The target was the Stage 0 sporulation protein A homolog from Eubacteriales, possibly just one domain of it.

Target sequence: MEDSKISVLIADDNKEFCSILNDYLLNQKDIVVTGIAKDGREALQLIQERKPDLVVLDIIMPHLDGLGVLEQLNTLDIEKIPRVIILVRV

Starting nanobody, numbered sequentially along the chain: EVQLQASGGGLVQPGGSLRLSCAASGITFSDKISSWYRQAPGKQREVVATILTDGSTKYQDSVEGRFTISRDMAKNTVYLQMNSLKPEDTAVYFCNAFDADNNYRSYWGQGTQVTVSS

Nothing was tested at the bench, so all structures and effects on binding are a model's predictions.

The first candidate, S106Y in the nanobody's CDR3, ranked worse than the starting sequence. It replaced a small polar side chain with a bulky ring, but neither version could be placed reliably on the target, so no contact explained the difference. The start remained the parent sequence.

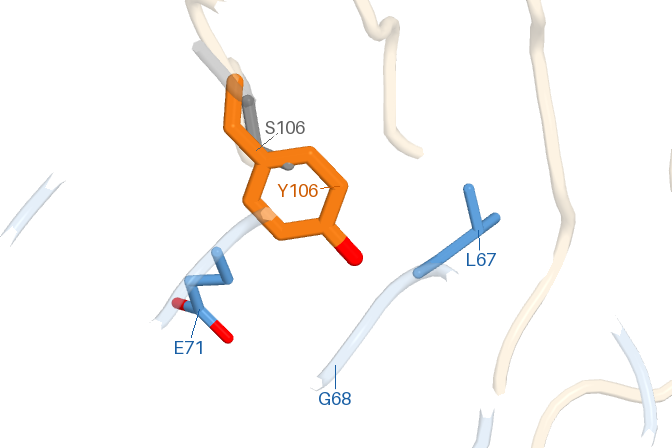
S106Y near target L67, G68 and E71, with the old binder laid onto the new pose, the old side chain gray, the new one orange and target residues blue. Only one of the repeated predictions is pictured each time, with dashes for its possible hydrogen bonds; the discussion ignores those that don't recur across predictions.

F98A, also in CDR3, was predicted to weaken binding. The binding position was uncertain both before and after. Losing a large hydrophobic ring may have mattered, though no contacts could confirm it, and F98 stayed.

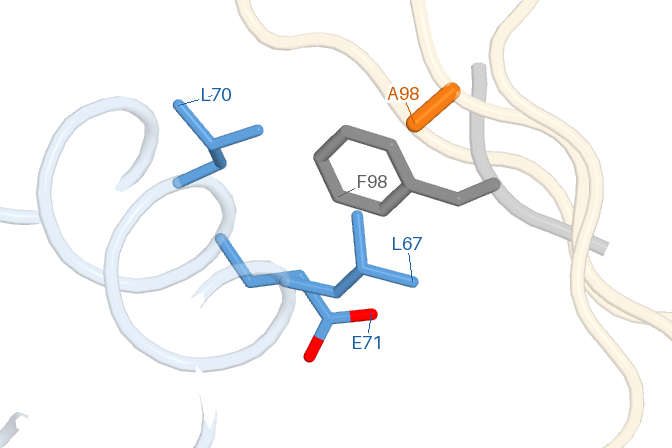
F98A with target L67, L70 and E71.

With I33Y+T57I, predicted affinity rose, and a credible pose emerged. Y33 in CDR1 lay against target L67, while I57 in CDR2 made no consistent contact. A broad aromatic face suits a leucine neighbor, which made Y33 the more obvious explanation, but the swaps were not tested separately. Both entered the parent sequence.

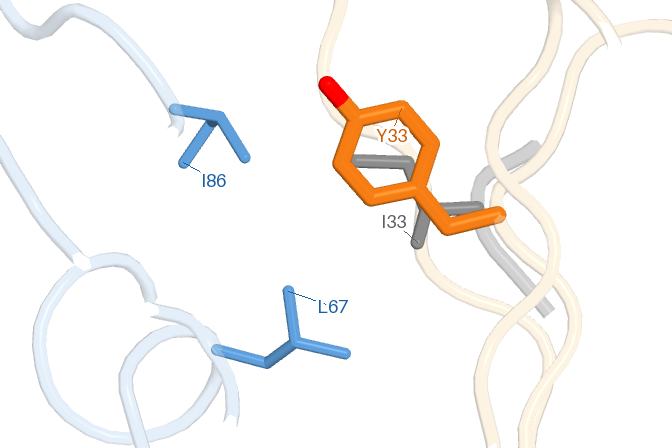
I33Y with target L67 and I86.

Y104F in CDR3 was expected to reduce affinity. The tyrosine had rested against L70 and N74 on a target helix, and phenylalanine did the same. The contacts therefore did not explain the cost of removing the hydroxyl, although a polar tip might be more comfortable near an asparagine. Y104 was kept.

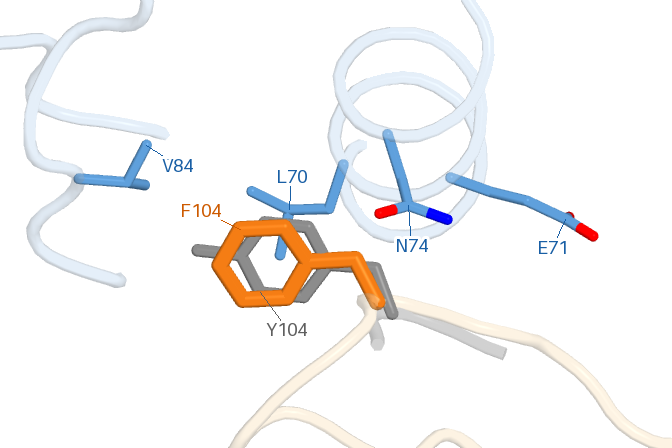
Y104F with target L70, E71, N74 and V84.

The CDR2 pair I57T+K58Y ranked far worse. Binder I57 had no lasting contact, but binder K58 had formed a salt bridge with target D58 and leaned on target I60, while sitting near the similarly charged target R89. The candidate had no dependable pose. The lost charge, the added ring or the return to threonine could each have contributed, and neither swap was retained.

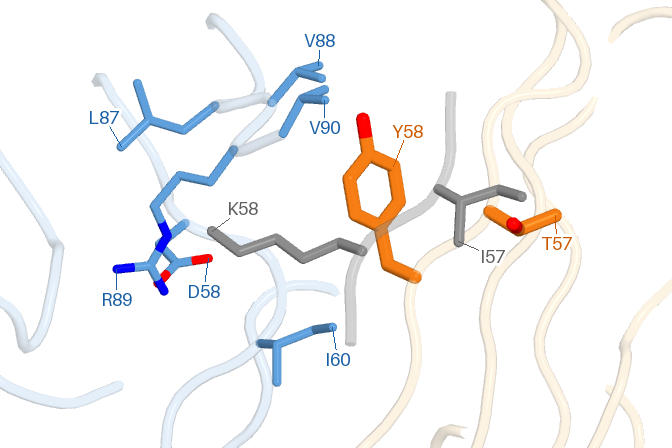
I57T+K58Y with target D58, I60, L87, V88, R89 and V90.

Predicted binding was greatly reduced by L52M+S106T. In the parent sequence, L52 of CDR2 touched I59 in a target loop, and S106 only grazed target E71. Methionine is longer and more flexible than leucine, and threonine adds a branch to serine. Either might have disturbed the fit, but the model could no longer settle on a pose, and the pair was dropped.

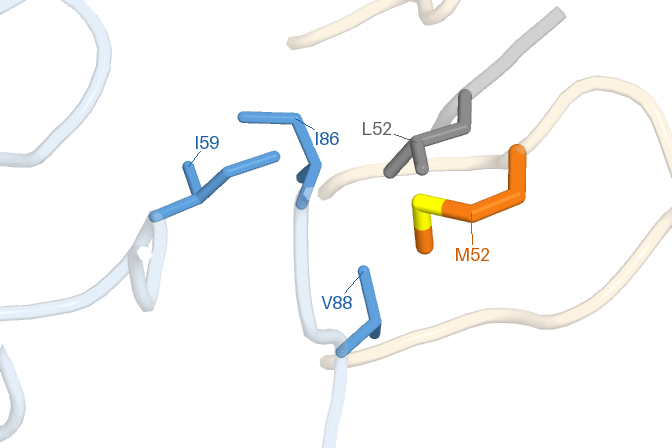
L52M with target I59, I86 and V88.

Y104V lowered predicted affinity. Tyrosine had reached target L70 and N74, whereas the valine candidate could not be positioned with confidence. A short, branched side chain probably could not cover the same stretch of helix, and the parent sequence stood.

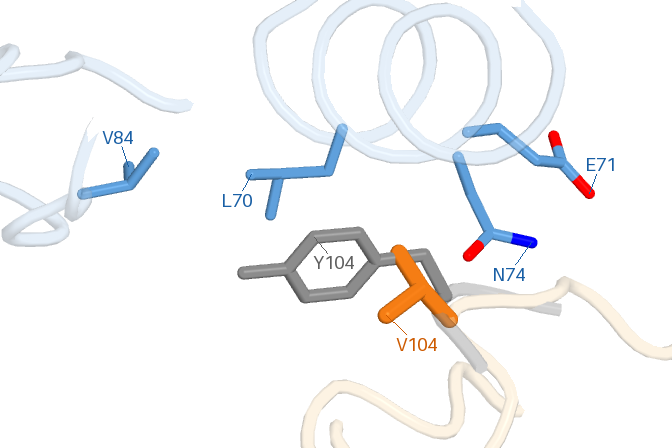
Y104V with target L70, E71, N74 and V84.

A100F in CDR3 was predicted to strengthen binding. Alanine had made no stable contact, but phenylalanine reached target L70 on the helix and target V84 and I86 on a strand. The ring apparently filled a hydrophobic space that a methyl group left empty. Binder K58 also no longer sat close to target R89, which may have eased repulsion. F100 joined the parent sequence.

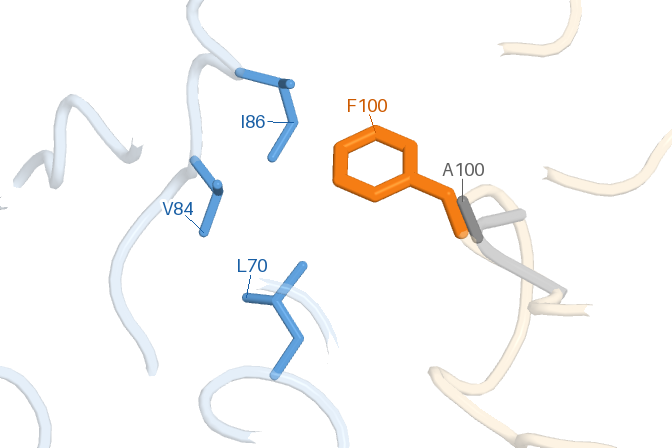
A100F with target L70, V84 and I86.

On this new background, Y104L was expected to reduce affinity sharply. Leucine still touched target N74 but lost target L70, and binder K58 was again near the positive charge of target R89. Together with the phenylalanine and valine results, this suggested that hydrophobicity alone was not enough at position 104, and that tyrosine's shape and hydroxyl both helped. The swap was rejected.

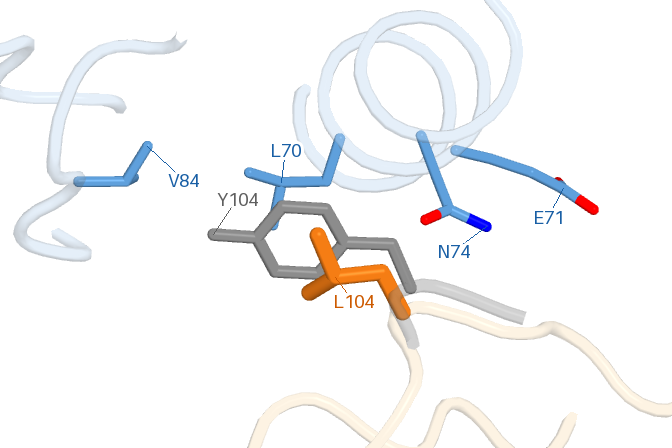
Y104L with target L70, E71, N74 and V84.

N103G in CDR3 left predicted binding essentially unchanged. Both asparagine and glycine made a backbone hydrogen bond to target N74, and a bond made by the main chain can survive the removal of a side chain. Binder K58 came near target R89 here too, without an evident net penalty. With no gain, the parent sequence kept N103.

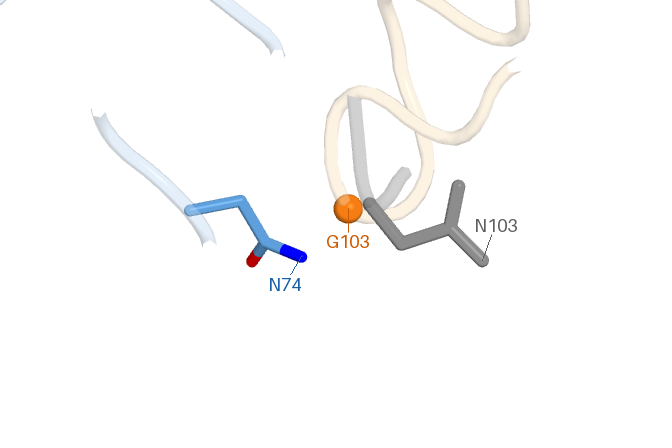
N103G with target N74.

For F98V, predicted affinity fell steeply. The phenylalanine had covered target L67 and L70, neighbors on one face of the helix, and with valine no reliable pose remained. Valine is hydrophobic too, but was probably too short to span these leucines. F98 was retained.

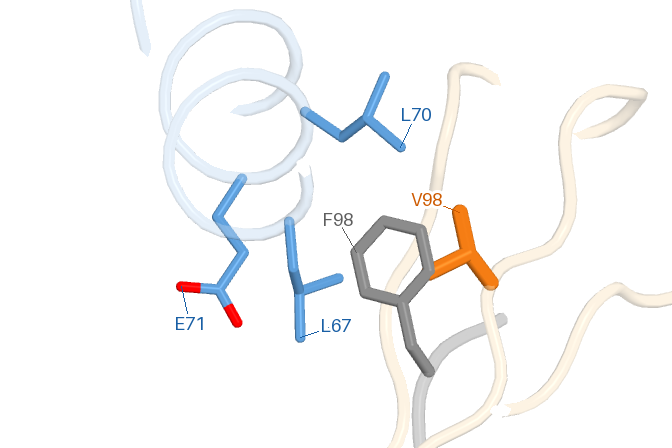
F98V with target L67, L70 and E71.

Y33H+Y104L ranked much worse and was discarded. Binder Y33 had been nestled against target L67 and I86, and binder Y104 against target L70 and N74, but the candidate's placement was uncertain. Histidine is smaller and more polar than tyrosine, which might suit that hydrophobic spot poorly. However, Y104L had already been very costly alone, so the result said little about H33.

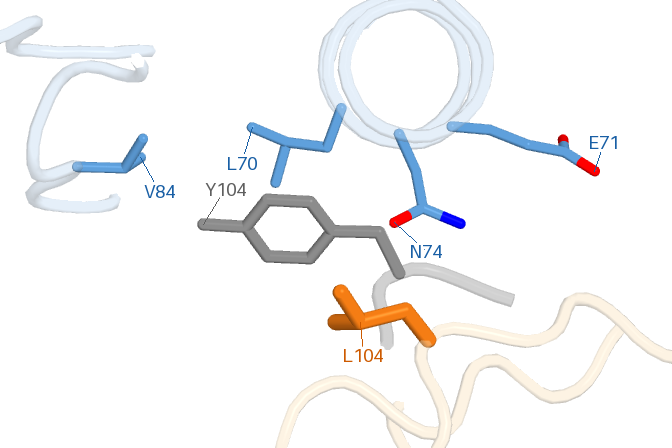
Y104L with target L70, E71, N74 and V84, the variant laid onto the earlier design's pose.

Y33I+F100L was predicted to weaken binding substantially. A pose survived, but the interface thinned. Binder I33 kept target L67 and lost I86, while binder L100 kept target I86 and lost L70 and V84. Each ring had linked the target's helix to its strand, and neither aliphatic replacement did. That pointed to reach as the missing property, though the blame could not be divided between the swaps. Both rings stayed.

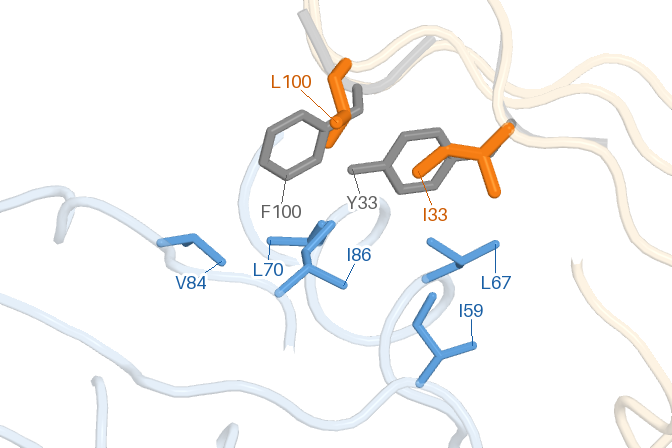
Y33I+F100L with target I59, L67, L70, V84 and I86.

F98G brought a large drop in predicted affinity and was not kept. Glycine left no side chain to meet target L67 and L70, and the model found no convincing pose. Extra backbone flexibility may have hurt, but the similar result with valine suggested that losing the ring was reason enough.

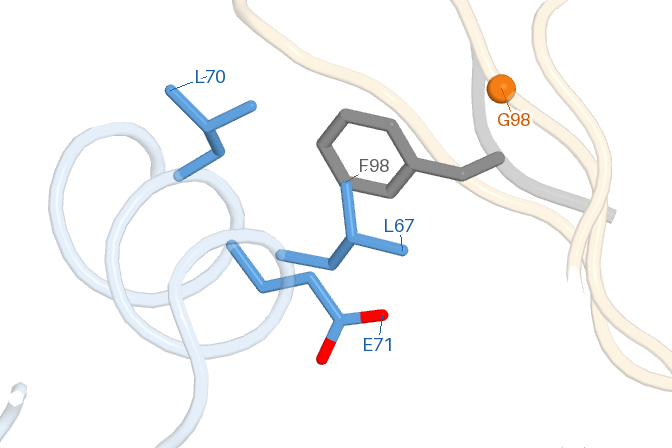
F98G with target L67, L70 and E71.

Predicted binding was also much reduced with L52W. In the current parent sequence, the leucine sat against target I86 and V88, and tryptophan left the complex without a well-defined arrangement. Its rigid double ring may have been too large for a site that leucine already fitted, so L52 remained.

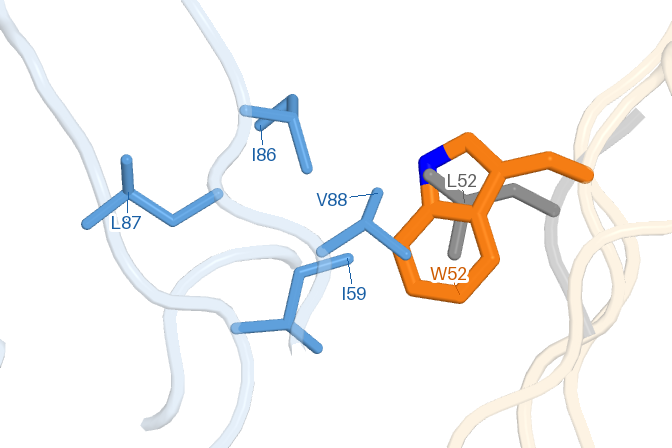
L52W with target I59, I86, L87 and V88.

F98M ranked worse, though less severely than valine or glycine had. Methionine preserved the contacts with target L67 and L70 and added target E71. Elsewhere, binder Y104 gained target L73 and binder S106 settled against E71, but binder Y33 lost target L67. A long, flexible chain seemed to substitute only partly for the flat ring, and the added contacts did not make a better design. The parent sequence kept F98.

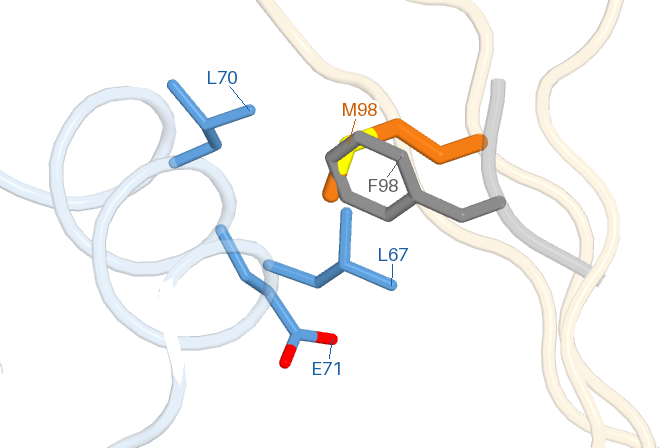
F98M with target L67, L70 and E71.

F100G+S106L was expected to cut affinity heavily. It removed the ring lying on target L70, V84 and I86, along with the serine hydroxyl that by now hydrogen-bonded to target E71. No trustworthy pose resulted. The earlier gain from A100F made the missing ring a likely cause, but leucine beside a charged glutamate may also have contributed. Neither swap was carried forward.

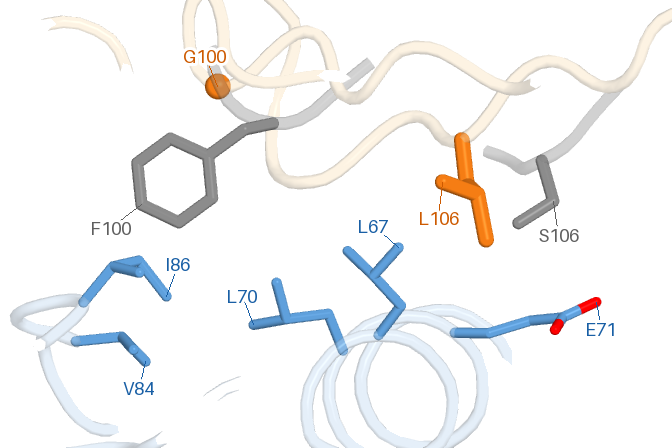
F100G+S106L with target L67, L70, E71, V84 and I86.

K58Q in CDR2 was expected to enhance affinity. The lysine's salt bridge to target D58 and its contact with target I60 gave way to a hydrogen bond from glutamine to the backbone of target L87. Binder L52 also lost touch with target V88. The salt bridge was thus dispensable, and a neutral amide may have suited a site flanked by both negative D58 and positive R89 of the target. Q58 was adopted.

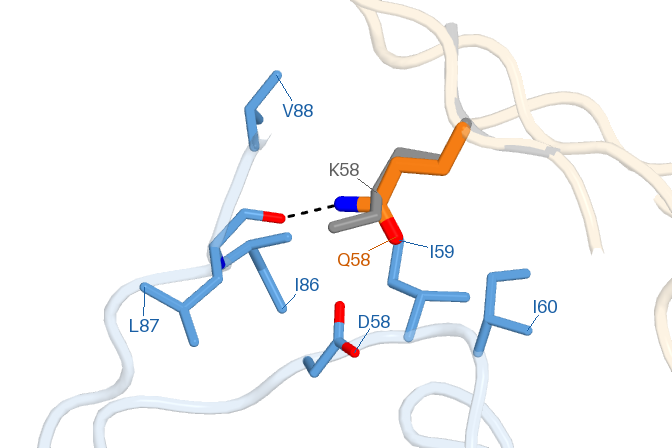
K58Q with target D58, I59, I60, I86, L87 and V88.

The best design overall carried I33Y+T57I+K58Q+A100F. It ranked far better than the start, and its predicted interface was moderately confident.

Final sequence: EVQLQASGGGLVQPGGSLRLSCAASGITFSDKYSSWYRQAPGKQREVVATILTDGSIQYQDSVEGRFTISRDMAKNTVYLQMNSLKPEDTAVYFCNAFDFDNNYRSYWGQGTQVTVSS

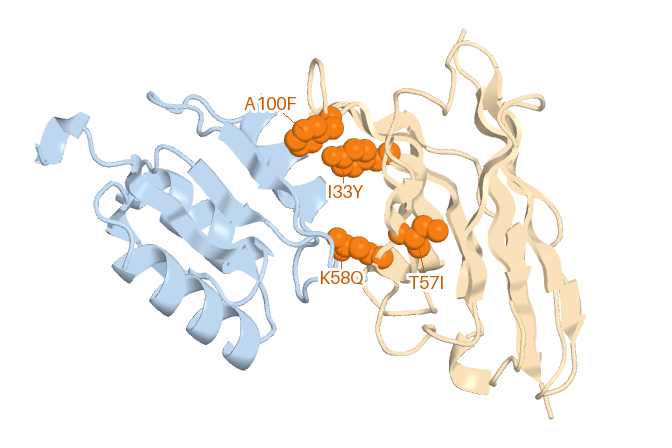
The whole final complex, with the target pale blue, the binder pale orange and side chains that differ from the start as orange spheres.

The predictions favored a binder that covered the target's hydrophobic patch with aromatic rings. In the final model, binder Y33 met target I59, L67 and I86, F98 met L67 and L70, F100 met L70, V84 and I86, and Y104 met L70, where tyrosine outranked even phenylalanine. Beside them, a medium-sized leucine at binder position 52 fitted against target I59 and I86.

Around that core, the predictions favored neutral polar contacts: binder Q58 to the backbone of target L87, binder S106 to target E71, and the backbone of binder position 103 to target N74, where the side chain mattered little. Binder Y37, V47, T50, S56 and Q60 added contacts with the target's loops, including a hydrogen bond from Y37 to target D65, but were never varied. The changes to avoid, by these predictions, were replacing the core rings with smaller or aliphatic side chains, crowding position 52 with tryptophan, and probably placing a positive charge at position 58 near target R89.